User: The target is F420H(2)-dependent quinone reductase MT1299 from Mycobacterium tuberculosis.

Target sequence: MDISRWLERHVGVQLLRLHDAIYRGTNGRIGHRIPGAPPSLLLHTTGAKTSQPRTTSLTYARDGDAYLIVASKGGDPRSPGWYHNLKANPDVEINVGPKRFGVTAKPVQPHDPDYARLWQIVNENNANRYTNYQSRTSRPIPVVVLTRR

Starting minibinder: GPEESLTPEERRAFLRLMSRFSREFVREVREEFERRGIRSPRARRLARRAFRFYFRLFLREFLEVLSR

Expert: All structures and binding changes here are computed predictions, not measurements.

User: In the first round, does swapping binder Phe21 to His help or hurt?

Expert: Neither, as predicted. Neither version is placed reliably on the target, so contacts reveal nothing about this first-helix position. The starting design remains the running best.

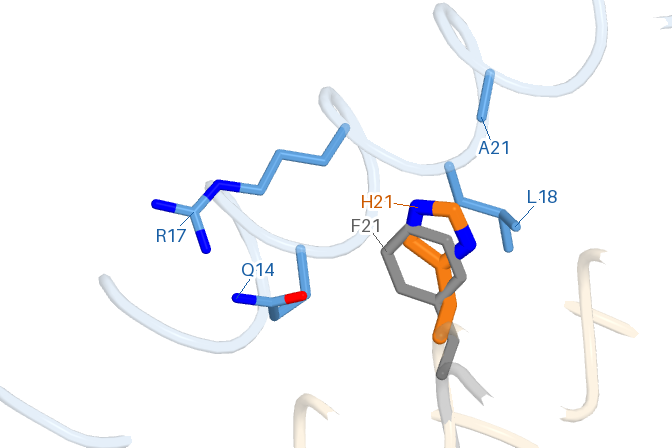
Binder Phe21 to His, with the old side chain gray, the new one orange, and target Gln14, Arg17, Leu18 and Ala21 blue. The close-ups each come from a single predicted structure, whose polar contacts are dashed; the discussion ignores those that don't recur across predictions.

User: If Glu10 to Gln, Leu46 to Tyr and Glu61 to Asn were the only differences from the running best, would binding remain the same?

Expert: Yes, predicted binding stays about the same. These swaps span both binder helices and leave its placement uncertain. None is kept.

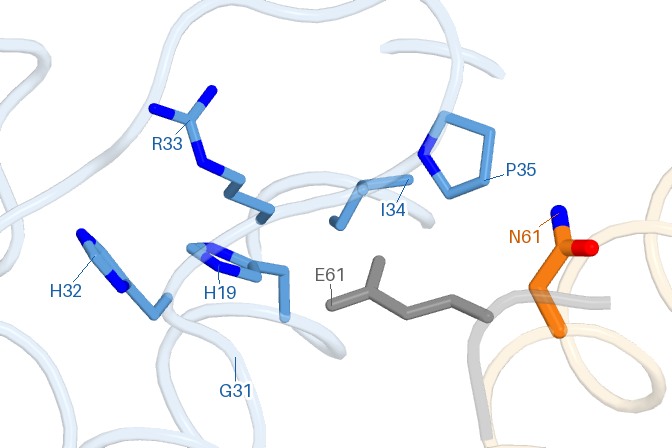
Glu61 to Asn, with target His19, Arg33 and Ile34.

User: With Ser5 to Arg, Glu32 to Arg and Phe58 to Tyr, does the binder hold on as well as before?

Expert: Yes, and the prediction is even better. A definite arrangement emerges: binder Arg32, in the first helix, rests against target Trp6, while binder Tyr58, in the second, meets target Leu15, Leu18, Ile22 and Ile34. Binder Arg5, in the opening loop, only grazes target Arg29. Arginine often suits aromatic faces, and tyrosine's ring can cover hydrophobic patches, but no swap earns individual credit. All three enter the running best.

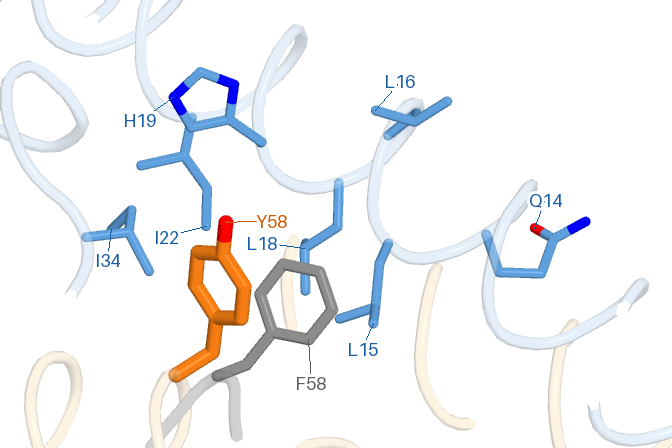
Phe58 to Tyr, with target Leu15, Leu18, Ile22 and Ile34.

User: Where does a variant with Arg36 to His, Tyr54 to Phe and Leu57 to Pro land relative to the running best?

Expert: Slightly above it in predicted binding. Binder His36 still touches target Ile3 but lacks arginine's hydrogen bond to the target's Met1 backbone. Binder Phe54, like the tyrosine, lies against target Leu7 and Val11, nonpolar partners that may have little use for a hydroxyl. Binder position 57 makes no lasting contact either way, and binder Glu10 loses its hydrogen bond to target Asn27. The contacts don't clearly explain the gain, but the swaps carry forward.

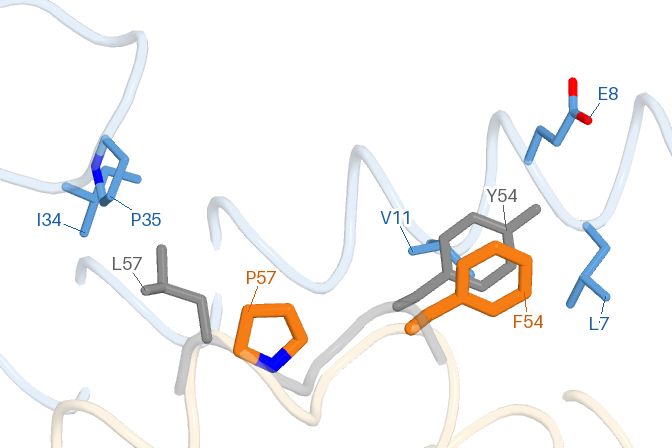
Tyr54 to Phe and Leu57 to Pro, with target Leu7, Val11 and Ile34.

User: Estimate whether combining Glu4 to Ala, Val29 to Thr and Phe55 to Val improves, impairs or maintains binding.

Expert: It likely impairs predicted binding. Binder position 4 skims target Arg29 either way. Binder Thr29 keeps target Trp6 but trades packing against target Leu7 for a hydrogen bond to target His10. Binder Phe55 covers target Val11 and Leu15, whereas valine only brushes the latter. Other contacts shift too, but reduced hydrophobic coverage is a plausible cause. The swaps are dropped.

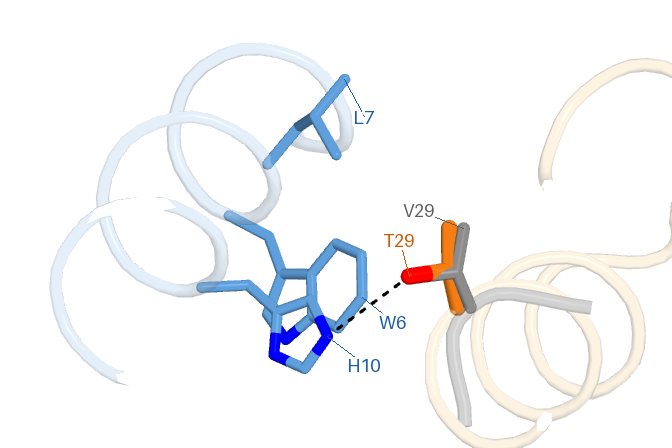
Val29 to Thr, with target Trp6, Leu7 and His10.

User: Does Tyr58 to Ser help or hurt?

Expert: It hurts predicted binding. In the running best, binder Tyr58 leans on target Leu18; with serine, the binder has no dependable placement. Serine is probably too small and polar for this patch, and tyrosine stays.

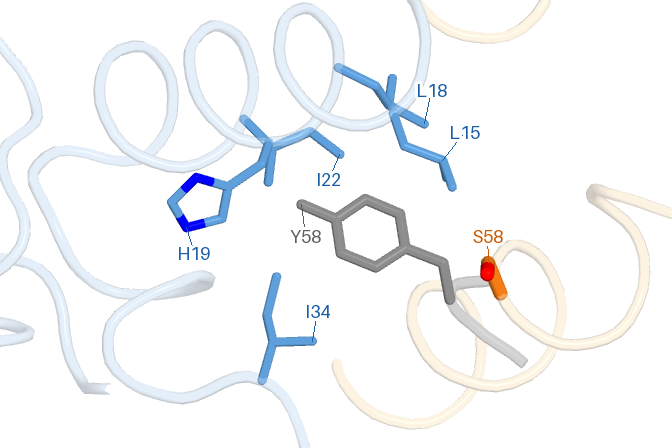
Tyr58 to Ser, with target Leu15, Leu18 and Ile22.

User: If only Glu24 to Asp, Val29 to Leu and His36 to Trp were introduced, would binding remain the same?

Expert: No, it is expected to decrease. Beforehand, binder Glu24 grazes target Arg17, binder Val29 fits against target Trp6 and Leu7, and binder His36 meets target Ile3. The larger side chains might crowd this end of the target helix, though the variant's arrangement is too uncertain to tell. The running best stands.

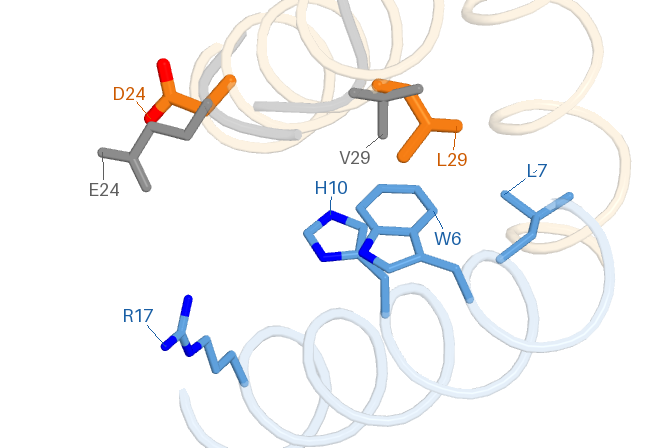
Val29 to Leu and Glu24 to Asp, with target Trp6, Leu7 and Arg17.

User: With Glu10 to Asp, Phe21 to Gln and Arg32 to Glu, does the binder hold on as well?

Expert: No, it is predicted to hold on less well. Its position becomes unclear, putting in doubt binder Glu10's salt bridge to target Arg29, binder Phe21's packing against target Gln14 and Leu18, and binder Arg32's contact with target Trp6. A shorter acid, a lost ring or a reversed charge could each contribute. None is kept.

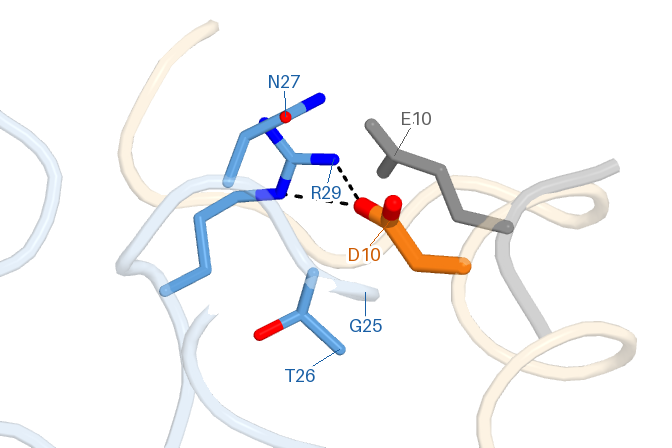
Glu10 to Asp, with target Thr26, Asn27 and Arg29.

User: Where does the round with Pro2 to Gln, Leu6 to Asp and Glu10 to Gln land?

Expert: Below the running best, by prediction. Binder Leu6 nestles against target Thr26, Arg29 and Ile30; aspartate keeps only the arginine, forming a salt bridge, while binder Gln10 loses glutamate's bridge to it. Binder Leu17 also leaves target Ala21 and Ile22. New contacts, including binder Gln2 with target Pro98, apparently don't compensate, and the swaps are discarded.

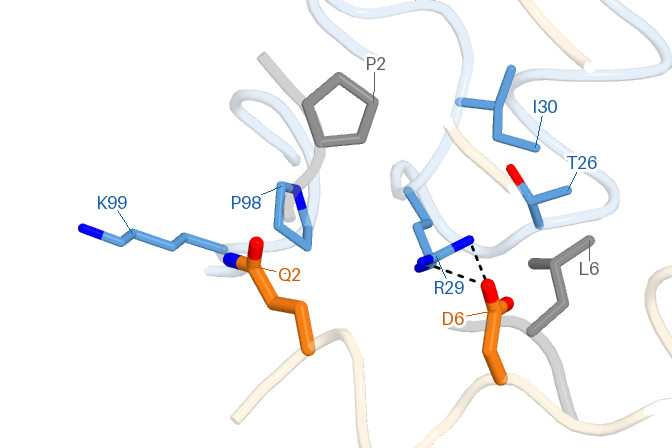
Leu6 to Asp and Pro2 to Gln, with target Thr26, Arg29, Ile30 and Pro98.

User: Estimate the effect of Arg32 to Met, His36 to Trp and Phe54 to Val together.

Expert: They likely impair modelled binding severely. The original binder residues cover target Trp6, Ile3, and the Leu7 and Val11 pair, respectively. Disturbing these neighboring contacts together may explain why no reliable complex emerges. The running best is unchanged.

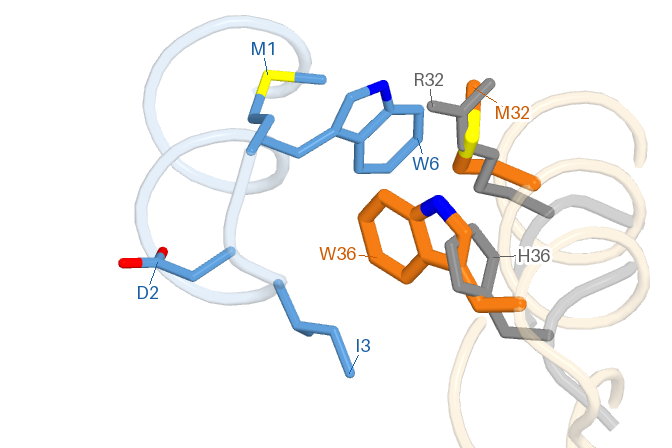
His36 to Trp and Arg32 to Met, with target Ile3 and Trp6.

User: Do Arg5 to Gly, Phe21 to His and Tyr58 to Phe help or hurt?

Expert: They hurt predicted binding greatly. Binder Phe21 and Tyr58 both touch target Leu18, while binder Arg5 hardly reaches target Arg29. The variant has no clear placement, so a looser loop, a more polar ring and a missing hydroxyl all remain possible causes. All three are dropped.

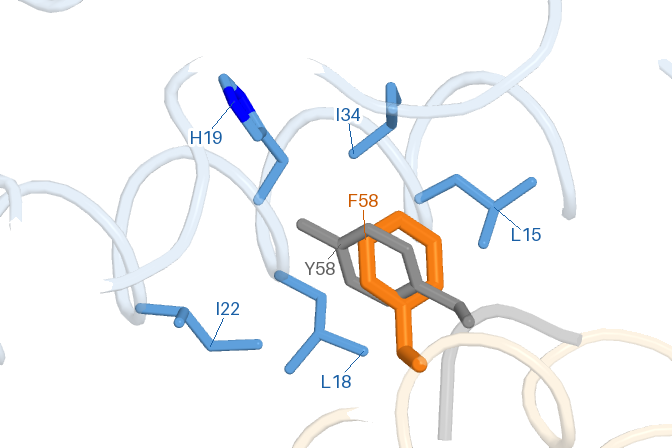
Tyr58 to Phe, with target Leu15, Leu18, His19 and Ile22.

User: If Glu10 to Gln were the only difference, would binding remain the same?

Expert: No, computed binding decreases. Glutamine is similar in size but cannot form the salt bridge to target Arg29, and the binder's placement becomes uncertain. This suggests the charge matters. The second round included this swap without a penalty, perhaps because there was no settled interface to lose. Binder Glu10 stays.

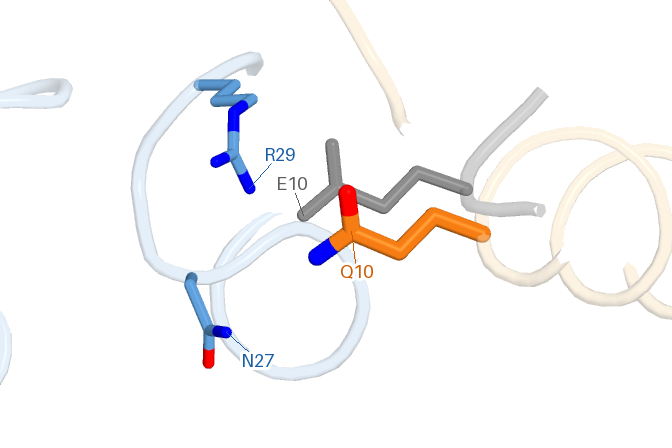
Glu10 to Gln, with target Asn27 and Arg29.

User: With Met18 to Leu, Phe33 to Ile and Phe62 to Leu, does the binder still hold on as well?

Expert: No, its predicted hold is far weaker. Beforehand, binder Met18 meets target Leu18, binder Phe33 meets target Ile3, and binder Phe62 meets target Ile22 and Ile30. Afterward, no arrangement is trustworthy. All the replacements are hydrophobic, so shape and reach probably matter too. None carries forward.

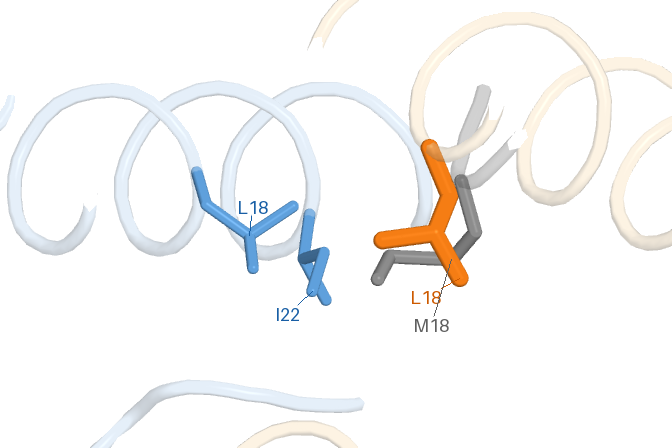
Binder Met18 to Leu, with target Leu18 and Ile22.

User: Where does the Leu17 to Ile variant land relative to the running best?

Expert: Far above it in predicted binding. Binder Ile17, in the first helix, touches target Ala21 and Ile22 just as leucine does. The gains appear nearby: binder Glu10 and Phe14 now press against target Thr26, and binder Glu10 regains its hydrogen bond to target Asn27. Isoleucine branches closer to the backbone, which may seat this stretch of helix more snugly. The swap is kept.

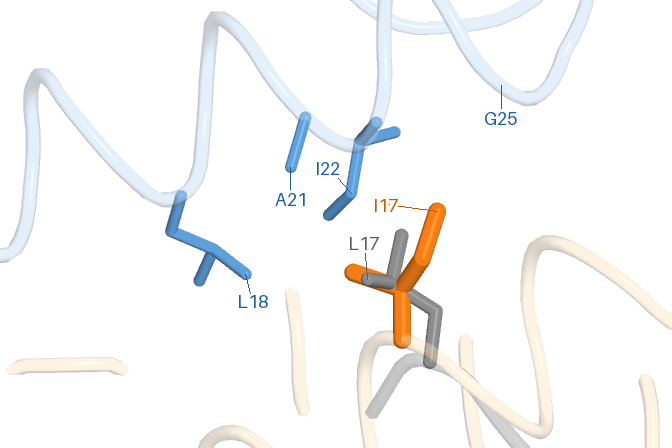
Leu17 to Ile, with target Ala21, Ile22 and Gly25.

User: Which design is best overall?

Expert: The one carrying Ser5 to Arg, Leu17 to Ile, Glu32 to Arg, Arg36 to His, Tyr54 to Phe, Leu57 to Pro and Phe58 to Tyr, predicted to bind far better than the start.

Its sequence: GPEERLTPEERRAFLRIMSRFSREFVREVRERFERHGIRSPRARRLARRAFRFFFRPYLREFLEVLSR

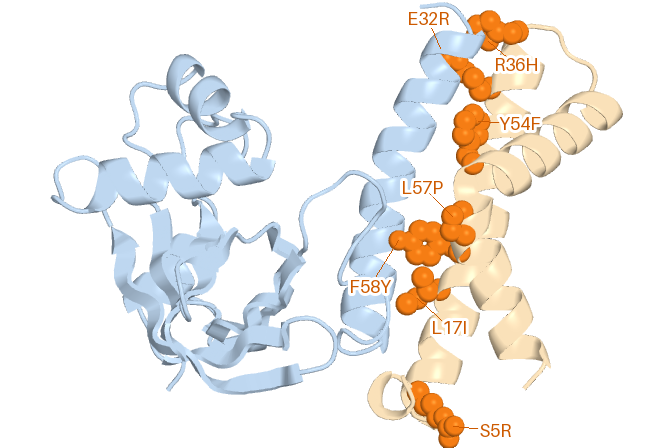
The whole final complex, with the target pale blue, the binder pale orange, and side chains that differ from the start as orange spheres.

User: What does this target want from a binder?

Expert: The predictions favor well-fitted hydrophobic coverage from target Ile3 to Ile22, plus an acid reaching target Arg29. Single swaps give the clearest evidence: on the binder, isoleucine beats leucine at 17, glutamate beats glutamine at 10, and tyrosine beats serine at 58.

Contacts and grouped swaps more tentatively support aromatic rings at binder positions 21, 33, 54 and 55, along with binder Leu6, Met18, a compact Val29, and Arg32 against target Trp6. Binder Phe14 and Phe25 also line the interface but are untested.

The predictions discourage shrinking those rings, making packing positions small and polar, or neutralizing binder Glu10. Extra bulk at binder positions 29 and 36 also looks unfavorable, though it appears only alongside other swaps.